The target is large ribosomal subunit protein eL18 from Candidatus Bathyarchaeota.

Target sequence: MKNPELVSTIRALEKASRGGAALWRALAEELKRPRRARAEVNLSRIDRHSKEGDVIAVPGKVLGSGALSHPLTIAAFSFSRTARQKIHQSDGKAITLRELLSSNVEPSRIKILK

Starting nanobody (VHH), numbered sequentially along the chain: QVQLQESGGGLVQAGGSLRLSCTTSGFDVLALRISWFRQAPGEEREFVGAIRWVSGKTDYADSVKGRFTISRDNAKNTFYLQMNSLKTEDTAVYYCARSLRFSRNAPYDVWGQGTQVTVSS

Backbone model:
Amino acid sequence: MKNPELVSTIRALEKASRGGAALWRALAEELKRPRRARAEVNLSRIDRHSKEGDVIAVPGKVLGSGALSHPLTIAAFSFSRTARQKIHQSDGKAITLRELLSSNVEPSRIKILK
Amino acid sequence: QVQLQESGGGLVQAGGSLRLSCTTSGFDVLALRISWFRQAPGEEREFVGAIRWVSGKTDYADSVKGRFTISRDNAKNTFYLQMNSLKTEDTAVYYCARSLRFSRNAPYDVWGQGTQVTVSS
Repeated sequence: MKNPELVSTIRALEKASRGGAALWRALAEELKRPRRARAEVNLSRIDRHSKEGDVIAVPGKVLGSGALSHPLTIAAFSFSRTARQKIHQSDGKAITLRELLSSNVEPSRIKILK
Repeated sequence: QVQLQESGGGLVQAGGSLRLSCTTSGFDVLALRISWFRQAPGEEREFVGAIRWVSGKTDYADSVKGRFTISRDNAKNTFYLQMNSLKTEDTAVYYCARSLRFSRNAPYDVWGQGTQVTVSS
């Protein structure tokens, strides 16, 4: 069964990529991959590859294993309940990729993690 | 594009109170910290206080502790600066600013236009 939210997210990213930033295309292409190949990233990996206030984009799902040692803005297609709780407890924000698209963040500030 | 706008400034007598508002033009998914600054004529801009977006934890400059309180209305995307026991030295243009970091010295990338507060003796 196709996930209508996934399809909508991919289309929004593709439209944004026509504005010139390759980041949006890279995220869209990762989300188009077969389900088994889409990113599933734990907080421990995000923590190791980030610093306070970083903006992390995951083209897939964020899982709740591990901990965050600093606040982050993490954008993903989806989050486990545990991941959302831990992100919030670290004074960070868990947002959707669509919300990231509508933000004013310069694409160069966004780090893709898969 | 997120914009910040202050309101609520005006003329008030020493010892009085005033509440400033800082409203975002939309949901600011990236802000971690909202701060208030003030600038009197001929002086450098001075930190007043800040609130962490998610937890609501606050911190204040020593000159305003016990007199000023920062709060947030989650439903309205609005932050407040409640100023009590105002003194003539509190006269300044007050600005709100957002940061993507918690450090007091971190850059602030979005600023409001400011609102004038004048405290008369």

Every structure and outcome here is a computed prediction rather than a measurement.

## Candidate 1

We begin with D28K+W53A+V54N+F102L. The binder's D28 backbone hydrogen-bonds to target K93, and W53 rests against that lysine. V54 touches target H88 and D91, while F102 lies against target P71 and D91 and hydrogen-bonds through its backbone to target E52.

With these mutations, the binder's predicted hold on the target loosens, so the starting design remains the current lead. The variant cannot be placed reliably. Lost nonpolar surface may contribute, but no single mutation can be blamed.

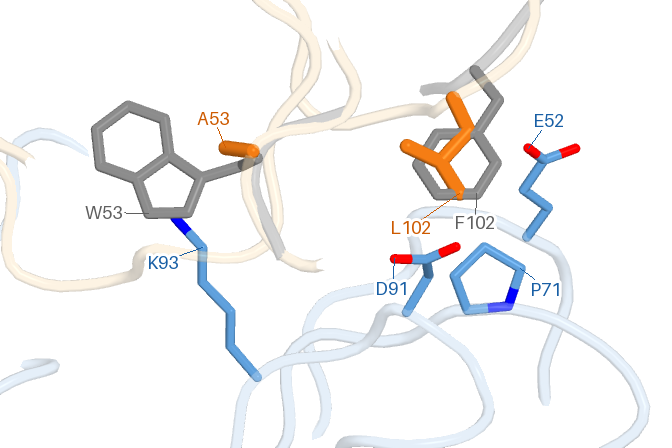
F102L and W53A overlaid on the earlier pose, with old side chains gray, new ones orange, and target E52, P71, D91 and K93 blue. Throughout, dashed lines are the polar contacts of just the one model drawn; only those that persist from model to model count as bonds in the text.

## Candidate 2

L30Y+A31Y+R52Y+V54K alters CDR1 and CDR2. L30 touches target S103 and V105, and the A31 backbone bonds to target K93. R52 forms a salt bridge with target D91, which V54 also touches.

Against the current lead, this variant loses on predicted affinity and is dropped. Its binding geometry is uncertain. Tyrosine cannot replace arginine's positive charge, and the added rings may crowd the interface.

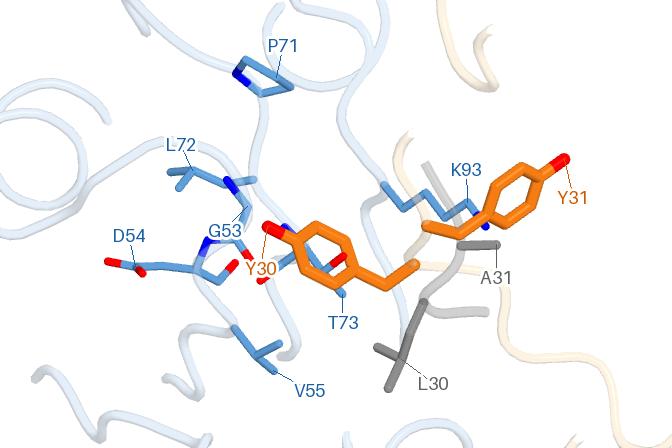
L30Y and A31Y overlaid on the earlier pose, near target V55, P71, T73 and K93.

## Candidate 3

D28T+W53Y+V54L changes D28 and W53, both partners of target K93, and V54, which meets target H88 and D91.

The set is a predicted loss for binding and is not kept. No dependable structure explains why, although position 53 stays aromatic and position 54 stays aliphatic.

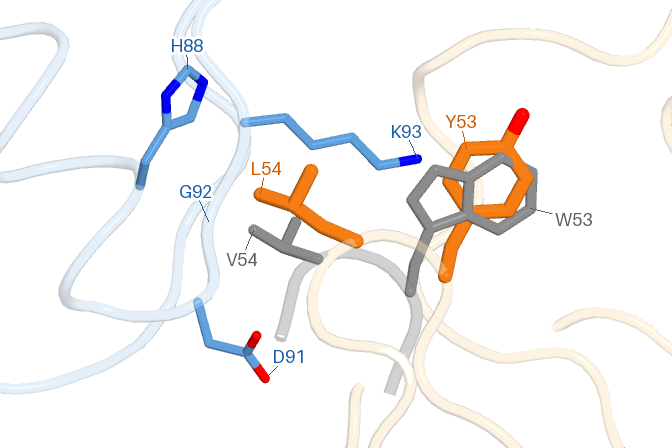
V54L and W53Y beside target H88, D91, G92 and K93.

## Candidate 4

Next is L32W+W53Q+S55A+L100Q. Binder L32 grazes target G53, T73 and D91, and binder L100 grazes target G53 and R109. W53 leans on target K93, while S55 hydrogen-bonds to target D91 through both backbone and side chain.

The expected effect is weaker binding, and the lead stands. No clear placement emerges, but alanine lacks the hydroxyl that bonds to target D91, and tryptophan may be too bulky at position 32.

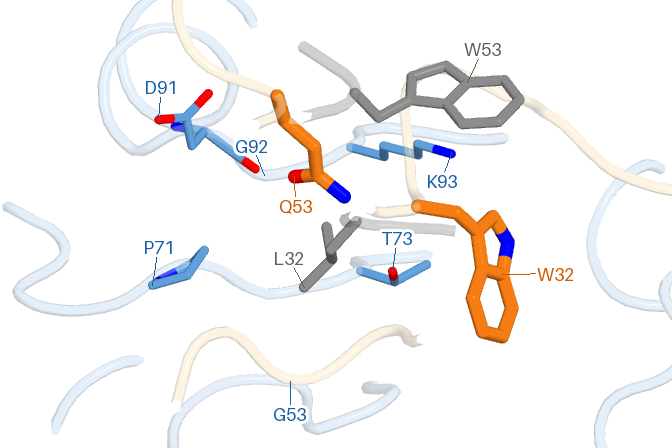
W53Q and L32W overlaid on the earlier pose, near target G53, T73, D91 and K93.

## Candidate 5

D109E lengthens an acidic CDR3 side chain that has no persistent contact with the target.

With D109E, the modelled hold tightens, and the variant becomes the current lead. Binder E109 now forms a salt bridge with target R109, and binder L32 settles against target G92. Since the charge is unchanged, the likely explanation is reach: an extra methylene brings the carboxylate within range of the arginine.

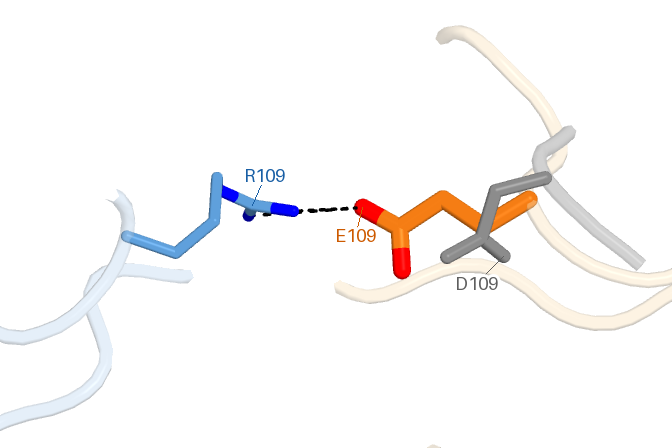
Binder mutation D109E beside target R109.

## Candidate 6

L30F+W53S+L100A changes all three CDRs. In the lead, L30 touches target V55, T73, S103 and V105, W53 covers target K93, and binder L100 meets target G53.

This variant wins on predicted affinity, and all three mutations are carried forward. F30 lies against target V55, V105 and R109, S53 only brushes target K93, and A100 still reaches target G53. Binder F27 gains target I95 and S103, V29 exchanges its contact with target I95 for a backbone hydrogen bond to target T73, and L32 leaves target G92. A phenyl ring plausibly suits the valines and the arginine's flat surface, though this candidate alone cannot assign credit.

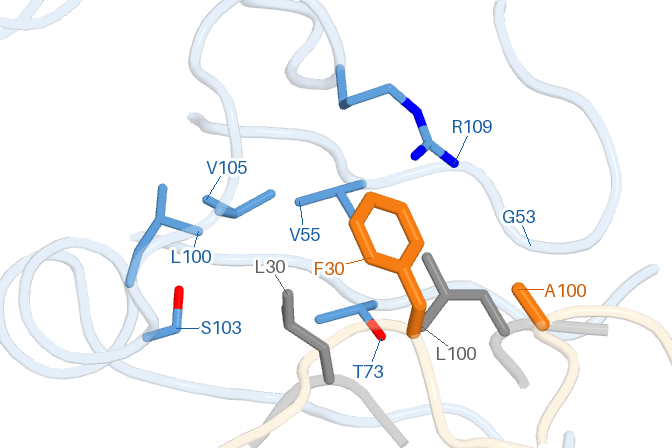
L30F and L100A with target G53, V55, V105 and R109.

## Candidate 7

Consider V29L+F30L+R101H+F102T. V29 nestles against target V55, T73 and V105, beside the F30 ring. R101 touches target E52, and F102 spans target E52, P71 and D91.

The combination is a large predicted loss for binding and is discarded. With no trustworthy complex, we can only suspect that reshaping nonpolar side chains in both CDR1 and CDR3 spoils their fit.

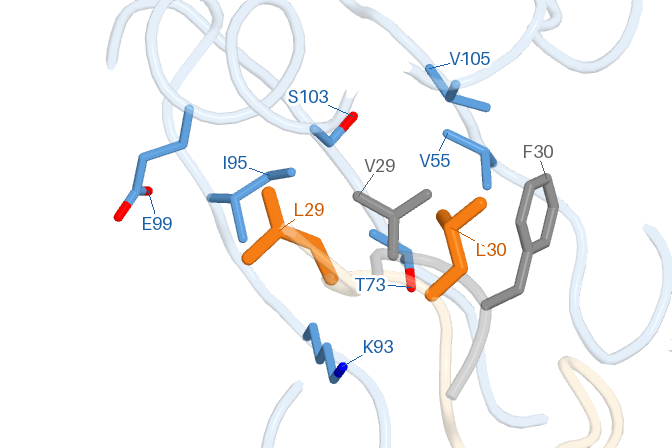
V29L and F30L overlaid on the earlier pose, near target V55, T73, I95 and V105.

## Candidate 8

A31S+L32V+R52K involves three modest substitutions. The A31 backbone bonds to target K93, L32 touches target P71 and K93, and R52 both lies against target D91 and pairs with its charge.

Binding is expected to get much weaker, so the lead stays. K52 keeps the salt bridge but not the packing, V32 loses steady contact, and S31 now bonds to the target D91 backbone and touches target G92. Binder F27, A100 and R101 lose target S103, G53 and E52, respectively. Conserving charge and hydrophobic character is apparently not enough when shapes change.

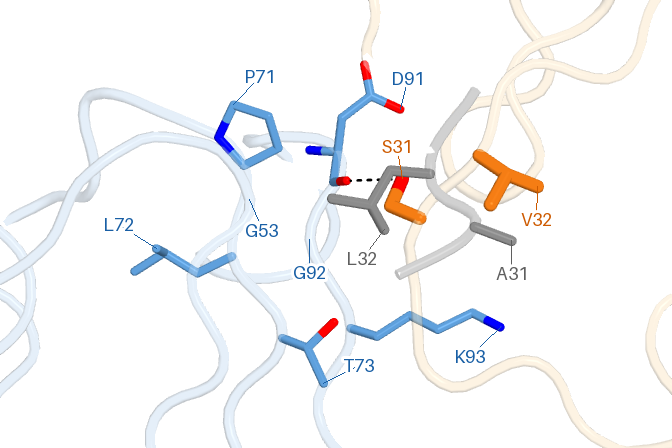
L32V and A31S near target P71, D91, G92 and K93.

## Candidate 9

F30R+A31I+L32N+V54G replaces the ring that covers target V55, V105 and R109. It also changes A31 and L32, both at target K93, and V54, at target D91.

The predicted hold loosens sharply, and the set is dropped. The binding mode is unresolved, but polar groups at positions 30 and 32 may be costly to bury, and glycine removes a side chain altogether.

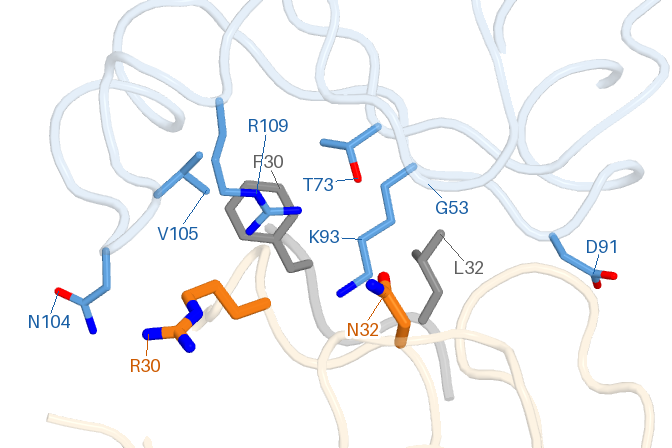
F30R and L32N near target T73, K93, V105 and R109.

## Candidate 10

In V29A+A100L+R101Y+E109D, the outgoing V29 touches target V55, T73 and V105. A100 meets target G53, R101 meets target E52, and E109 pairs with target R109.

Against the current lead, the variant loses heavily on predicted affinity and is set aside. It has no credible placement. Shortening the side chains at 29 and 109 could sacrifice both packing and charge pairing.

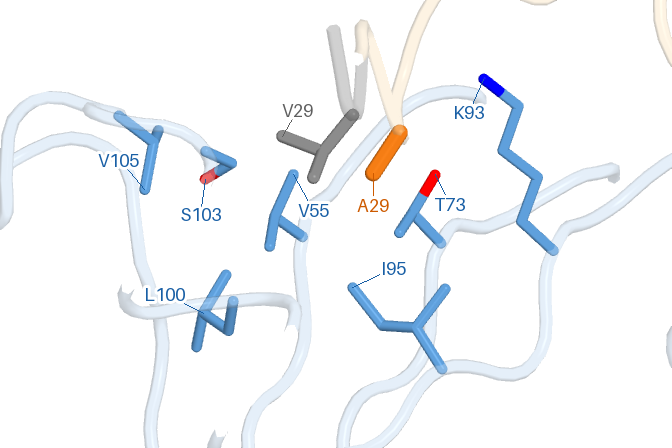
V29A overlaid on the earlier pose, near target V55, T73, I95 and V105.

## Candidate 11

E109D alone shortens the binder side chain that forms the salt bridge with target R109.

It is a large computed loss for binding, so the lead keeps E109. The bridge disappears, and CDR1 rearranges: V29 replaces F27 on target I95, F30 replaces A31 in bonding to target K93, and L32 leaves target P71. In this sequence background, glutamate's reach seems to help seat the wider interface.

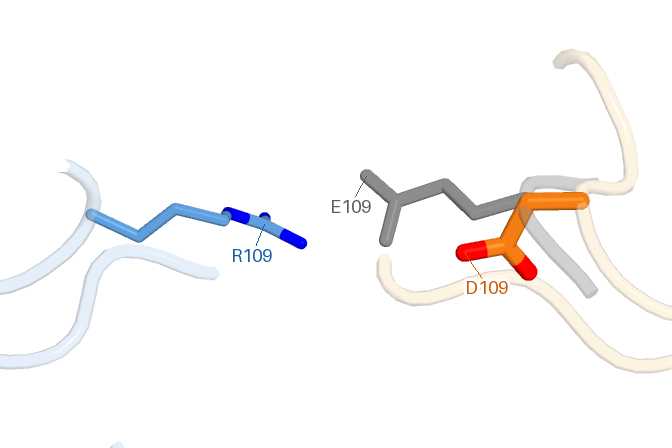
Binder mutation E109D beside target R109.

## Candidate 12

F30D puts a small acid in place of the ring on target V55, V105 and R109.

The predicted effect is weaker binding, and F30 stays. D30 still touches target V55 and gains a salt bridge to target R109, but neither it nor V29 touches target V105. V29 instead meets target I95 and S103, while F27 leaves that isoleucine. The new charge pair apparently does not repay the lost nonpolar contact.

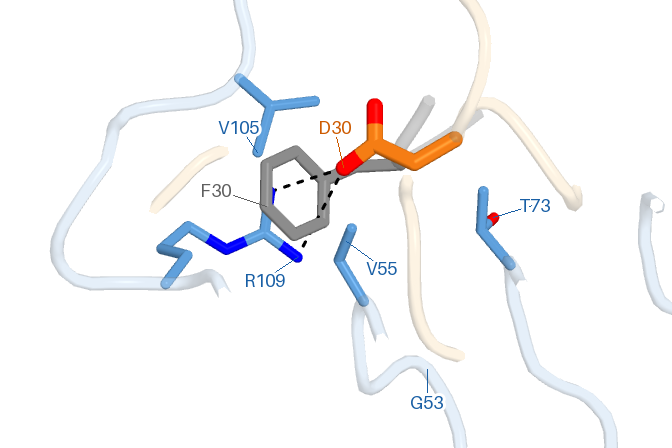
F30D with target V55, V105 and R109.

## Candidate 13

F27K+F30H+L32F+R101N mainly concerns CDR1. F27 touches target I95 and S103, F30 covers the target's valine patch, and L32 meets target P71 and K93. In CDR3, R101 rests on target E52.

The modelled hold becomes far looser, and the lead is unchanged. No reliable structure is available, though making both phenylalanine positions more polar may weaken hydrophobic packing.

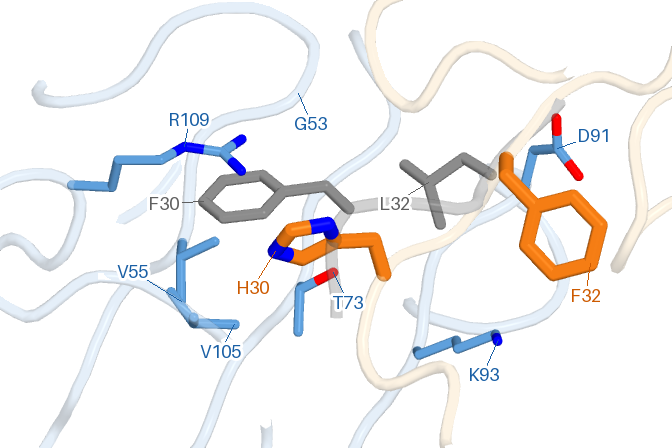
F30H and L32F near target V55, K93, V105 and R109.

## Candidate 14

Now take R33L+I34M+F102L+E109D. Neither R33 nor I34 contacts the target consistently. F102 touches target P71 and D91 with its backbone bonded to target E52, and E109 pairs with target R109.

The variant wins on predicted affinity and becomes the current lead, with all four mutations. L102 keeps the phenylalanine's contacts, L33 and M34 make no lasting ones, and D109 only skims target R109. Binder V54 gains target G92, while F27, L32 and A100 lose target S103, K93 and G53, respectively.

These contacts do not explain the gain. Positions 33 and 34 might influence loop shape, or leucine might fit better at 102. Notice that E109D, costly alone, is accommodated in this combination.

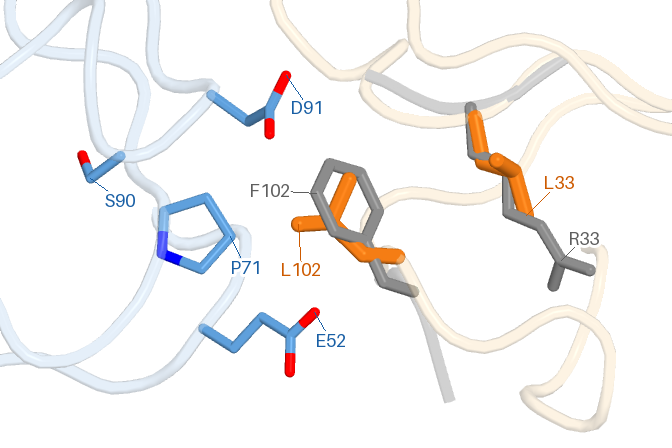
F102L and R33L, shown with target E52, P71, S90 and D91.

## Candidate 15

F30L+M34I+R101K+L102F changes F30, on target V55, V105 and R109, and M34, which has no steady partner. R101 touches target E52, and L102 contacts target E52, P71 and D91.

The set is a predicted loss for binding and is not kept. K101 and F102 preserve their predecessors' contacts, but L30 misses target V55. V29 trades target V105 for I95 and S103, V54 loses target G92, and L32 regains target K93. Poorer coverage of the target valines is a plausible cause, though it is not isolated here.

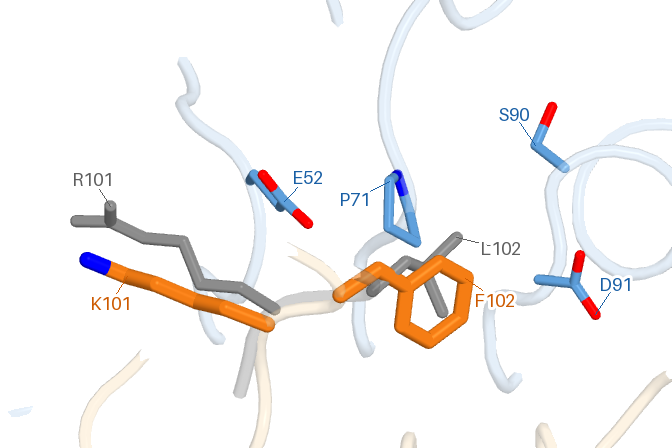
L102F and R101K beside target E52, P71, S90 and D91.

## Candidate 16

V29T swaps a methyl group for a hydroxyl. In the lead, V29 touches target V105 and its backbone hydrogen-bonds to target T73.

Binding is predicted to get much weaker, so V29 stays. The variant cannot be positioned with confidence. Because threonine and valine are similar in shape, polarity is the likely problem: a hydroxyl buried against nonpolar surface gives up favorable bonds to water.

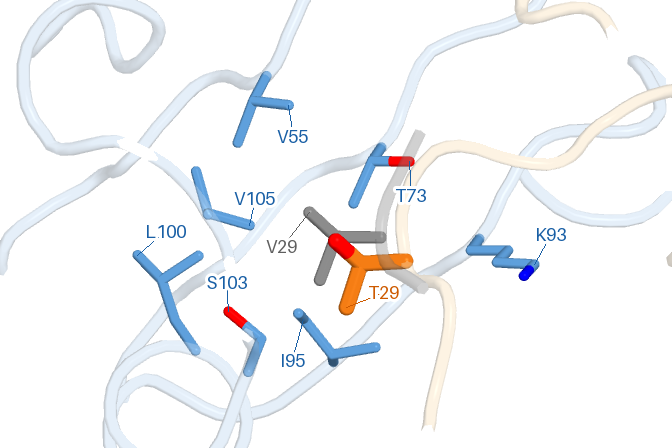
V29T near target V55, T73, I95 and V105.

## Candidate 17

V29A+L32V+S55K changes V29, at target T73 and V105, L32, on target P71, and S55, hydrogen-bonded to target D91.

The computed hold loosens greatly, and the lead stands. The new geometry is unclear. Smaller CDR1 side chains may leave gaps, and lysine, despite its complementary charge, may be too long to replace serine beside target D91.

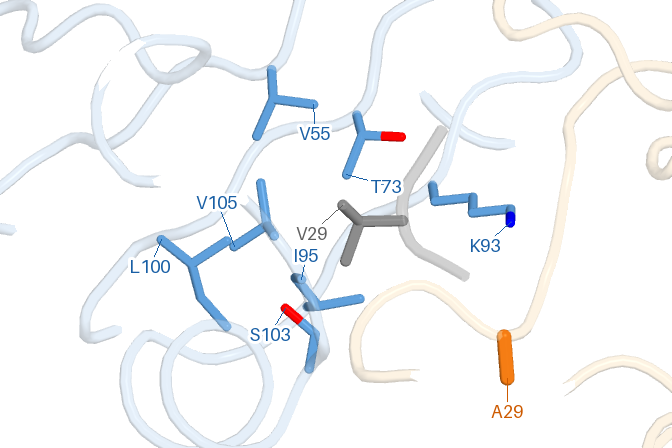
V29A overlaid on the earlier pose, with target V55, T73, S103 and V105.

## Candidate 18

F30L alone replaces the aromatic ring on target V55, V105 and R109 with a branched aliphatic group.

Against the current lead, F30L loses on predicted affinity and is dropped. L30 retains only target R109. V29 gains target I95 and S103, and V54 loses target G92. This suggests that hydrophobicity alone is insufficient, and that the broader ring is better able to cover the target valines.

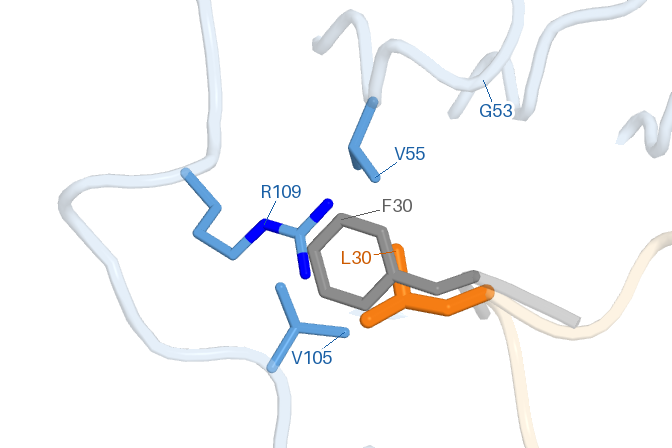
F30L with target G53, V55, V105 and R109.

## Candidate 19

S55N+R101N+L102A alters the serine bonded to target D91, the arginine on target E52, and the leucine against target P71 and D91.

The combination is a large predicted loss for binding, and the lead is retained. No convincing complex results. Shorter CDR3 side chains may lose packing, and asparagine may not reproduce serine's bonding geometry.

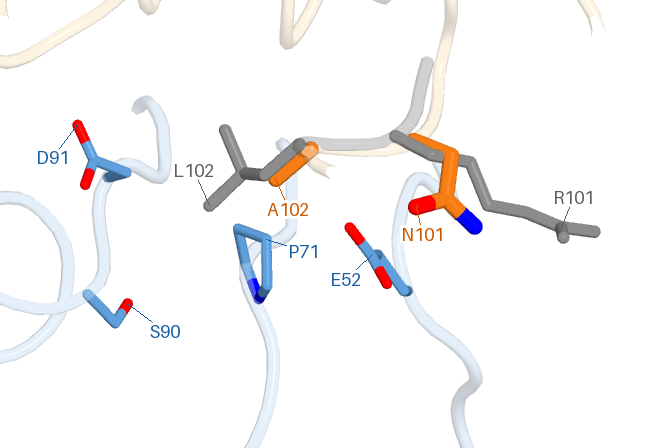
L102A and R101N overlaid on the earlier pose, near target E52, P71, S90 and D91.

## What the target wants

The best design overall is candidate 14, which differs from the start by L30F+R33L+I34M+W53S+L100A+F102L, with position 109 back at aspartate. It is predicted to bind far better than the starting design, and its modelled interface is moderately confident.

Final sequence: QVQLQESGGGLVQAGGSLRLSCTTSGFDVFALLMSWFRQAPGEEREFVGAIRSVSGKTDYADSVKGRFTISRDNAKNTFYLQMNSLKTEDTAVYYCARSARLSRNAPYDVWGQGTQVTVSS

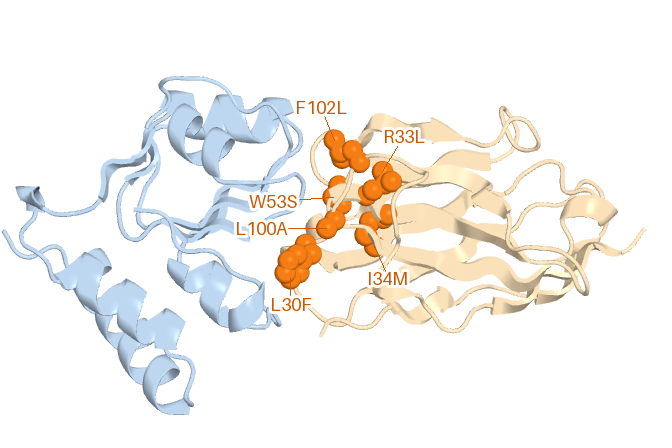
The whole final complex, with the target pale blue, the binder pale orange, and side chains that differ from the start as orange spheres.

The predictions favor a nonpolar CDR1 against target V55, I95 and V105. Single mutations give the clearest support for valine at binder position 29 and phenylalanine at 30. Binder F27 and L32 extend this surface, while the CDR1 backbone bonds to target strand residues T73 and K93.

Around target D91, the favored designs keep the binder's charged R52, nonpolar V54 and small, hydrogen-bonding S55. In CDR3 they place R101 against target E52 and leucine or phenylalanine at 102 against target P71. These preferences are less certain because they come from combined mutations. Large side chains at binder positions 53 and 100 appear dispensable. Glutamate at 109 helps when compared directly with aspartate, yet the best design does without it.

The predictions argue against a polar threonine at 29, against trading the ring at 30 for leucine or a salt-bridging aspartate, and against assuming that a conservative substitution will preserve the fit.